The target is a bacterial protein containing a DUF1653 domain.

Target sequence: MGEKKLGKYIHYKGNLYEIIAFGKHSENLEDMVIYKALYESEEFGKDMIWIRPEKNFFEMVEINGIKKARFTFLE

Starting antibody Fv: VH: EVQLQQSGAELVRPGALVKLSCKASGFTYTKNVTHWVKQRPEQGLEWIGRIFSGSGKTIYDPKFQGKASITADTSSNTAYLQLSSLTSEDTAVYYCARDSDEGLNYVMQYWGQGTSVTVSS VL: DIQMTQSPASLSVSVGETVTITCRASENIDVFLAWYQQKQGKSPQLLVYAARYLLDGVPSRFSGSGSGTQYSLKINSLQSEDFGNYYCQHIHYDSPNTFGGGTKLEIK

Predicted starting complex, target first:
Amino acid sequence: MGEKKLGKYIHYKGNLYEIIAFGKHSENLEDMVIYKALYESEEFGKDMIWIRPEKNFFEMVEINGIKKARFTFLE
Amino acid sequence: EVQLQQSGAELVRPGALVKLSCKASGFTYTKNVTHWVKQRPEQGLEWIGRIFSGSGKTIYDPKFQGKASITADTSSNTAYLQLSSLTSEDTAVYYCARDSDEGLNYVMQYWGQGTSVTVSS
Amino acid sequence: DIQMTQSPASLSVSVGETVTITCRASENIDVFLAWYQQKQGKSPQLLVYAARYLLDGVPSRFSGSGSGTQYSLKINSLQSEDFGNYYCQHIHYDSPNTFGGGTKLEIK
């Protein structure tokens, strides 16, 4: 928990991602995670690069009454 | 409850063609990845290929190029495996398998019961 | 394409022992690896994906590990229901999804 590391992660829905960088939102200075999908989807194609707030990336979520990490570190 | 229901056993002659089906039920999403796997008697698992049902995009193991044809019908939530020019080497149980309902991690979480194909002269 | 070499081919052990099954890839497959169990007369069942992520409902005595070209499945305190065949598989969206040759786990 709270371990900000580059590397591979599993989203709680089972999709694989890789954090490739940490950065700052240039206007509001919010800490951001830059991460790559390790899959192909019809909507977004291969290896889409996503960005979300760091706080949101590392938070716990509630799924069907059970708390899970939004993303779980693999390596 | 999620389920993959495969078509019944096939007894066929060499040189024939067979088309196997795999109907998915209990899934929320109809567009998903479906795999086909071969297992000869007393042998290991051989991956044949997969299809992304939404686009129809397929990938095959090179050993099955020209032997296998994978298709899908999104409206009936059914995937198909067609095997051509059958020989005794094609005698096997054939499984279909699918990824999770929400994931695109390409693992085979859900499996059909298998379809036995017997090629005999 | 990528070759998966699994060892041992068979193993005879007693209930309560600890077992390690290995899988070697012919090239770096990153974490794109899954483990399956197949009991006699049944369809295979997924145990582990992404090399080390245990599927919900799989007993915690199972664990996956490895990176690069070398991967392992470990079973601690083996139970009678754990006997059967085990397969590793390379899983990637852009390549063939090759299985290892399998490991038959038998009661001693």
């Amino acid at each position: 928990m709270g371990e900000k590391k580059l590397g591979k992660y599993i989203h709680y829905k089972g999709n694989l991602y890789e954090i490739i960088a940490f950065g700052k939102h240039s206007e509001n200075l919010e800490d951001m995670v830059i991460y790559k999908a390790l899959y192909e989807s019809e909507e977004f194609g291969k290896d889409m690069i996503w960005i979300r707030p760091e706080k949101n990336f590392f938070e716990m979520v509630e799924i069907n009454g059970i708390k899970k990490a939004r993303f779980t570190f693999l390596e | 409850e999620v389920q993959l229901q495969q078509s019944g056993a096939e007894l066929v002659r060499p040189g024939a063609l067979v088309k196997l089906s795999c109907k998915a039920s209990g899934f929320t999403y109809t567009k998903n990845v479906t795999h086909w796997v071969k297992q000869r008697p007393e042998q290991g698992l051989e991956w044949i290929g997969r299809i992304f049902s939404g686009s129809g995009k397929t990938i095959y193991d090179p050993k099955f190029q020209g032997k296998a044809s994978i298709t899908a019908d999104t409206s009936s939530n059914t995937a198909y495996l067609q095997l051509s020019s059958l020989t005794s080497e094609d005698t096997a149980v054939y499984y279909c398998a699918r990824d999770s309902d929400e994931g695109l991690n390409y693992v085979m979480q859900y499996w059909g019961q298998g379809t036995s194909v017997t090629v005999s002269s | 394409d990528i070759q998966m070499t699994q060892s041992p081919a068979s193993l005879s052990v007693s209930v309560g022992e600890t077992v390690t099954i290995t899988c070697r890839a012919s090239e770096n497959i990153d974490v794109f690896l899954a483990w399956y169990q197949q009991k006699q007369g049944k369809s295979p069942q997924l145990l582990v994906y992404a090399a080390r992520y245990l599927l919900d409902g799989v007993p915690s005595r199972f664990s996956g590990s490895g990176s690069g070209t070398q991967y392992s499945l470990k079973i601690n305190s083996l139970q009678s229901e754990d006997f059967g065949n085990y397969y590793c598989q390379h899983i990637h969206y852009d390549s063939p999804n090759t299985f290892g040759g399998g490991t038959k786990l038998e009661i001693k």

The site combines strand residues, including hydrophobic I10, L16 and L74, with a loop carrying L38, Y39 and the charged E40, E42, K46 and D47. Target residues have no prefix, while H: and L: mark the antibody's heavy and light chains, each numbered sequentially. All structures and binding effects are computed predictions, not experimental measurements.

## Mutant 1: L:Y93W

L:Y93, in CDR-L3, lies against L38, Y39, E40 and K46 and hydrogen-bonds to D47. With tryptophan here, the antibody is predicted to hold the target far more loosely than the starting design, our initial baseline. No reliable binding pose emerges. The larger ring probably fits poorly, and it lacks tyrosine's hydroxyl.

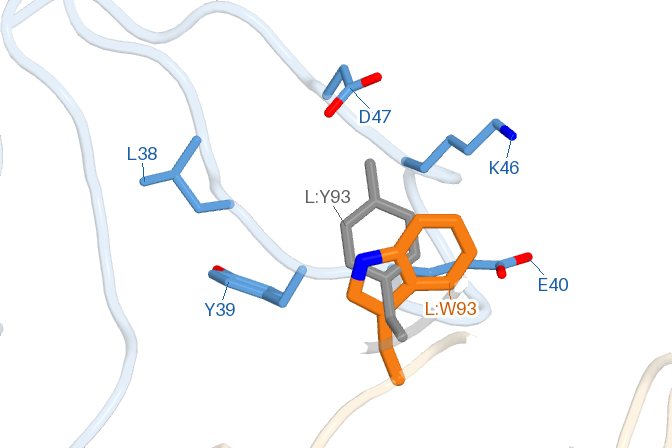
L:Y93W beside L38, Y39, E40, K46 and D47, with the old side chain gray, the new one orange and target residues blue. These views use one predicted model apiece and draw its polar contacts as dashes; the text goes by what most predictions agree on, which may be fewer bonds.

## Mutant 2: L:A50M

L:A50, in CDR-L2, rests on L16. In predicted binding, methionine is a step backward from the baseline. It reaches both I10 and L16, but L:V31 loses contact with K8 and E75, suggesting that the extra bulk displaces neighboring CDR-L1.

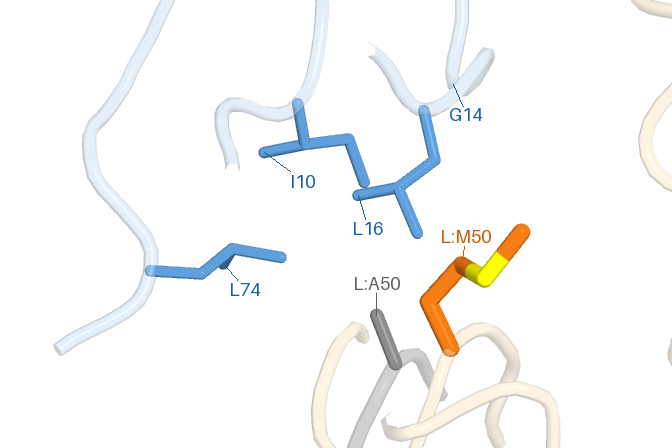
L:A50M with target residues I10, G14, L16 and L74.

## Mutant 3: H:G103Y/L:Y53W/L:Y93E

H:G103 in CDR-H3 grazes K13 and N15, L:Y53 in CDR-L2 covers I10 and L74, and L:Y93 bonds to D47. Replacing all three amounts to a predicted loss against the baseline. The complex cannot be modelled confidently. Glutamate near acidic E40 and D47 is a plausible cause, but its effect is not isolated.

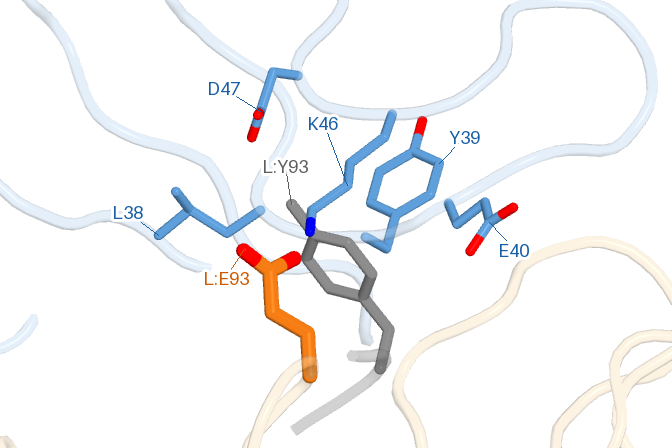
L:Y93E with L38, Y39, E40, K46 and D47.

## Mutant 4: L:D30Q/L:A50P/L:R52N

L:D30 in CDR-L1 forms a salt bridge with K8 but lies near like-charged E75. In CDR-L2, L:A50 touches L16 and L:R52 hydrogen-bonds to the L74 backbone. This mutant is computed to be a worse binder than the baseline. Its placement is uncertain; lost polar bonds or proline's backbone constraint could be responsible.

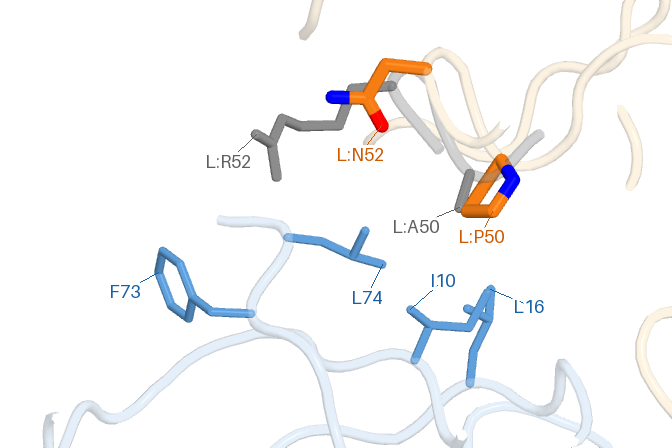
L:A50P/L:R52N with I10, L16, F73 and L74.

## Mutant 5: H:S53T

H:S53, in CDR-H2, makes no lasting contact with the target. The threonine mutant is expected to bind about as strongly as the baseline. It makes no steady contact here either, so the added methyl group seems inconsequential, and the baseline stands.

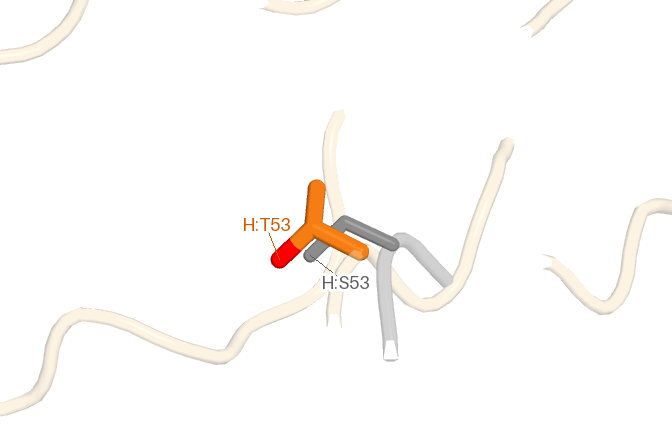
H:S53T, with no target residue close enough to draw.

## Mutant 6: H:K31H/L:F32Y/L:R52F

H:K31 in CDR-H1 pairs with E42, L:F32 in CDR-L1 lies against L16 and L38, and L:R52 bonds to L74. After these replacements, the modelled grip is far looser than the baseline's. No dependable pose reveals why. The mutant may sacrifice a salt bridge and a hydrogen bond while pushing a hydroxyl against two leucines.

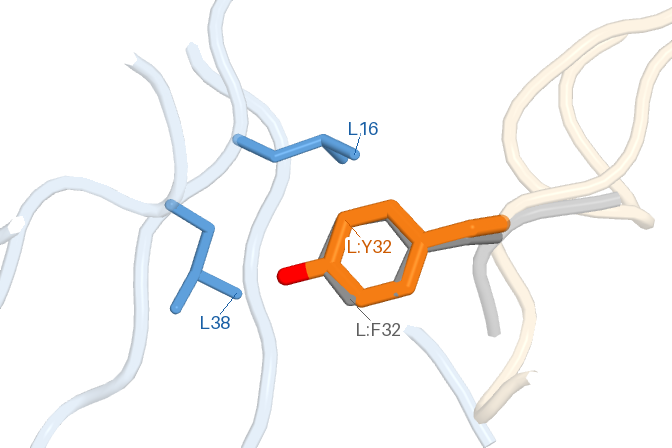
L:F32Y beside L16 and L38.

## Mutant 7: L:Y53T

The ring of L:Y53 spans I10 and L74. For predicted binding, threonine is neither a gain nor a loss, and the baseline stays. The smaller residue touches only I10, which suggests that the ring is dispensable.

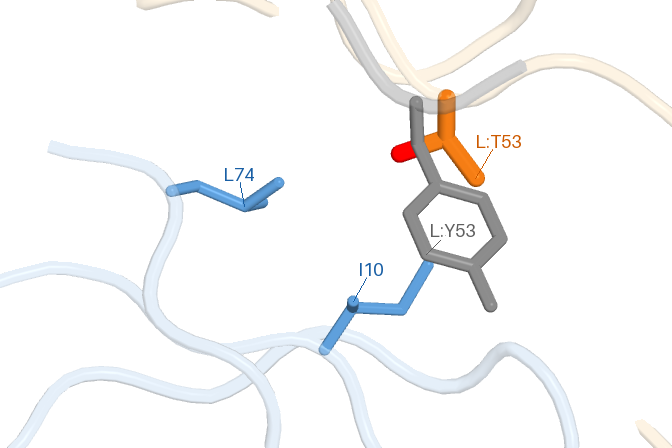
L:Y53T beside I10 and L74.

## Mutant 8: H:G54R/H:K57R/L:R52E

In CDR-H2, H:G54 brushes E42, and H:K57 forms a salt bridge with E40 close to K46. L:R52 holds the L74 backbone. Together the replacements count as a computed loss against the baseline, with no trustworthy pose. Arginine may crowd the glycine's position, and glutamate's side chain cannot donate a hydrogen bond to L74.

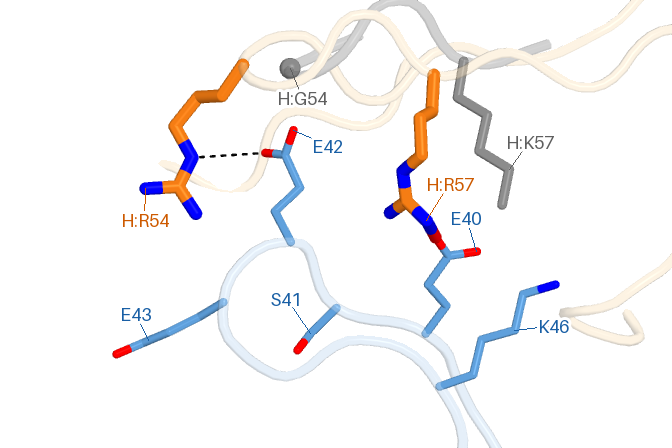
H:G54R/H:K57R with E40, S41, E42, E43 and K46.

## Mutant 9: H:S55K

H:S55, in CDR-H2, hydrogen-bonds through its backbone to E42. The lysine mutant is predicted to be about as good a binder as the baseline and is not adopted. The bond persists, presumably because it needs no particular side chain. Elsewhere, a salt bridge between L:D56 and K68 disappears without evident net cost.

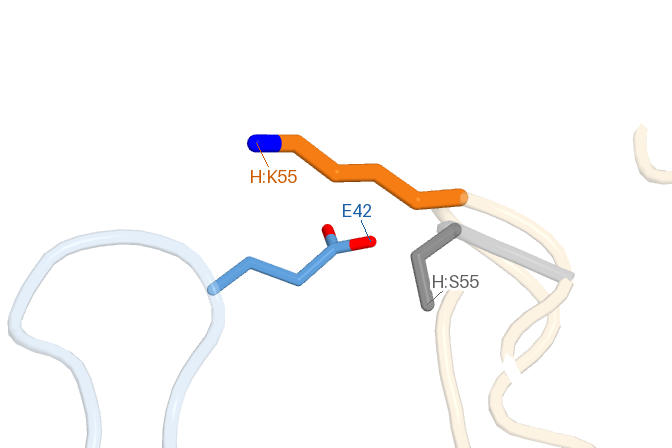
H:S55K beside E42.

## Mutant 10: H:S53T/H:N105K/L:D30S

H:S53 has no steady partner, H:N105 in CDR-H3 hydrogen-bonds to the G14 backbone, and L:D30 sits by K8 and E75. This mutant is expected to bind more strongly than the baseline, and takes its place.

L:S30 still touches K8 and now hydrogen-bonds to E75, while L:V31 gains contact with L74. H:K105 lies against N15 and Y39, its backbone bonding to N15, and H:T53 only skims E42. Turning repulsion from E75 into a hydrogen bond is a likely benefit, although no single replacement can be credited.

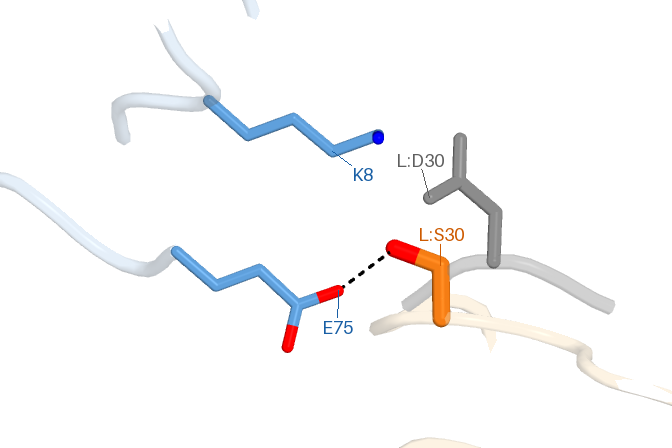
L:D30S with K8 and E75.

## Mutant 11: L:Y93L

In the new baseline, L:Y93 still nestles into the target loop and bonds to D47. With leucine, the antibody is predicted to hold on far more loosely. Leucine reaches only Y39 and E40, and the contacts of L:V31 with E75 and L:A50 with L16 also vanish. As with tryptophan, the likely lesson is that this loop suits tyrosine's particular shape and hydroxyl.

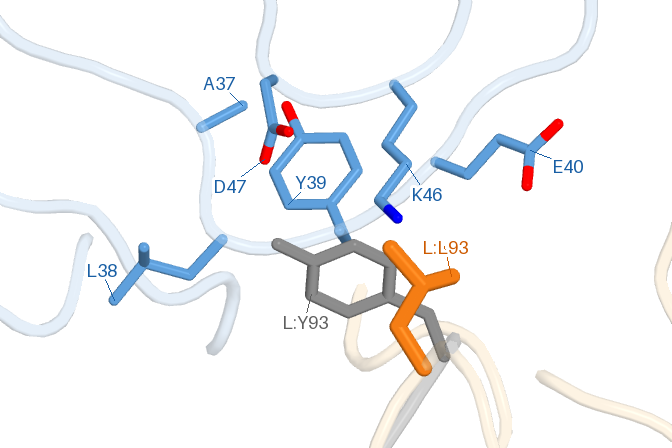
L:Y93L with A37, L38, Y39, E40, K46 and D47.

## Mutant 12: H:R50K/H:G54S/L:A50L

H:R50 in CDR-H2 just reaches E40, the H:G54 backbone now bonds to E42, and L:A50 touches L16. In computed binding, the combination is a step back from the baseline.

H:K50 has no steady contact, and H:S54 touches E42 without the hydrogen bond. L:L50 reaches I10 and L16, but L:V31 loses L74 and L:Y49 loses I10. This resembles the crowding inferred for methionine, though the heavy-chain replacements may contribute.

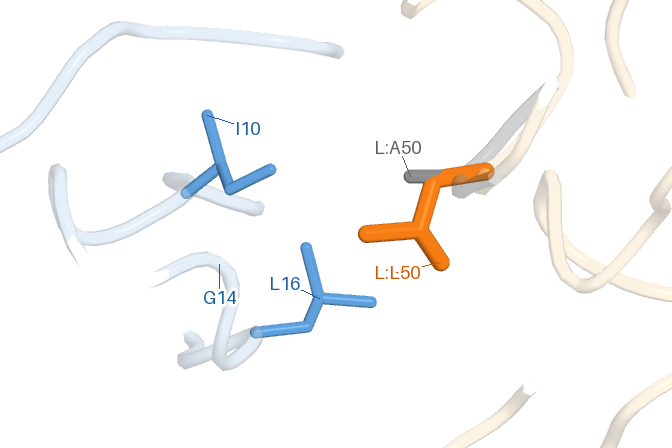
L:A50L with I10, G14 and L16.

## Mutant 13: H:F52M

H:F52, in CDR-H2, rests against E40 in the baseline. Methionine represents a predicted gain for binding and is carried forward. It lies along E40, S41 and E42, perhaps because a flexible chain follows this loop better than a rigid ring. CDR-H3 gains hydrogen bonds to G14 and N15, although L:Y49 and L:A50 lose their contacts with I10 and L16.

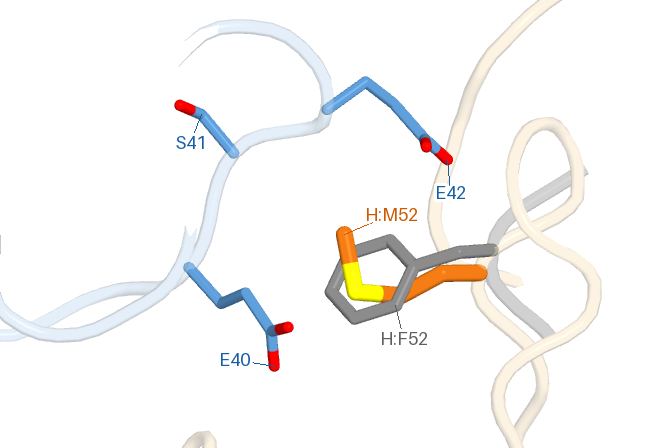
H:F52M with E40, S41 and E42.

## Mutant 14: H:R50F

In the updated baseline, H:R50 forms a salt bridge with E40. The phenylalanine mutant is modelled as a worse binder. Its ring finds no steady partner, and the CDR-H3 contacts rearrange. Losing arginine's long, charged reach toward E40 is the likely cause.

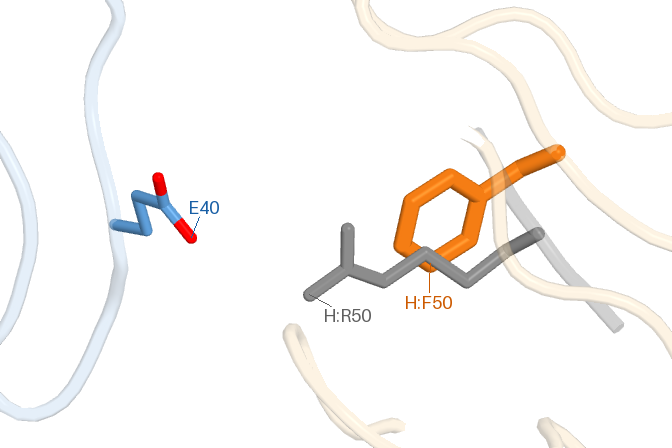
H:R50F beside E40.

## Mutant 15: L:Y53V

L:Y53 still covers I10 and L74. The valine mutant is predicted to bind more strongly than the baseline and is adopted. Valine touches only I10. In CDR-H3, H:L104 shifts from G14 to Y39 and S41, H:K105 meets G14, and two hydrogen bonds are lost.

A compact nonpolar group may suit I10 better than similarly shaped but polar threonine. The two are tested on different baselines, however, and the contacts do not clearly explain the gain.

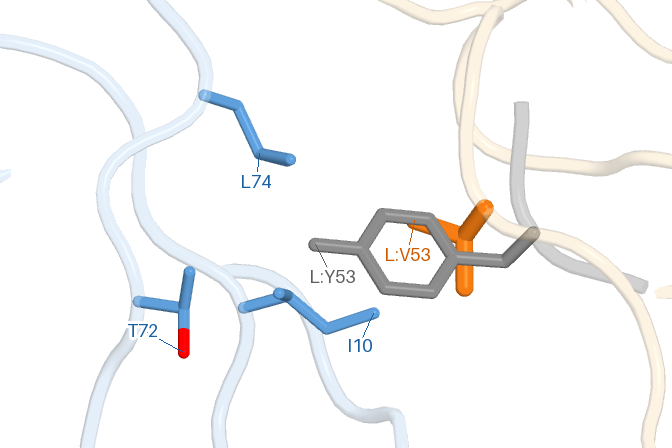
L:Y53V with I10, T72 and L74.

## The resulting design

The best design carries H:F52M/H:S53T/H:N105K/L:D30S/L:Y53V. It has a confidently modelled interface and is predicted to bind far better than the starting antibody.

Final sequence: VH: EVQLQQSGAELVRPGALVKLSCKASGFTYTKNVTHWVKQRPEQGLEWIGRIMTGSGKTIYDPKFQGKASITADTSSNTAYLQLSSLTSEDTAVYYCARDSDEGLKYVMQYWGQGTSVTVSS VL: DIQMTQSPASLSVSVGETVTITCRASENISVFLAWYQQKQGKSPQLLVYAARVLLDGVPSRFSGSGSGTQYSLKINSLQSEDFGNYYCQHIHYDSPNTFGGGTKLEIK

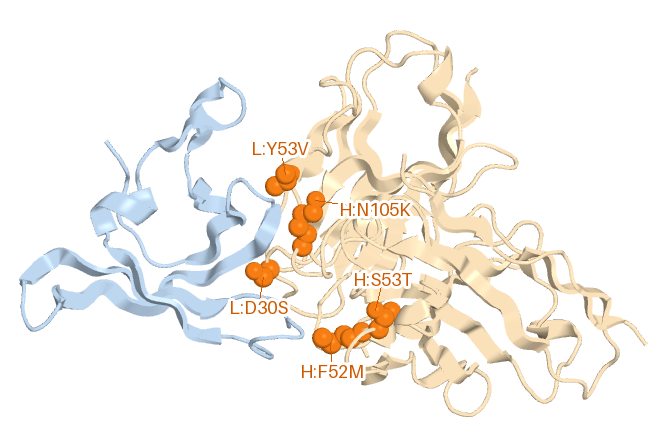
The final complex, with the target pale blue, the antibody pale orange and the changed side chains as orange spheres.

The predictions favor tyrosine at L:93, lying against L38, Y39 and K46 and bonding to D47, with L:D94 pairing with K46 beside it. Over the strands, they favor small nonpolar residues: alanine at L:50 and valine at L:53. Neutral, polar serine appears to suit L:30, near the opposite charges of K8 and E75. L:F32 on L38 and L:R52 on L74 seem worth retaining, though the evidence for these last three positions comes only from combined replacements.

Along the acidic stretch from E40 to E42, the models favor flexible methionine at H:52 and arginine at H:50, accompanied by the H:K57 salt bridge and backbone hydrogen bonds from H:G54 and H:S55. They argue against replacing L:Y93, putting phenylalanine at H:50 or enlarging L:A50, where added contacts come at the expense of neighboring ones.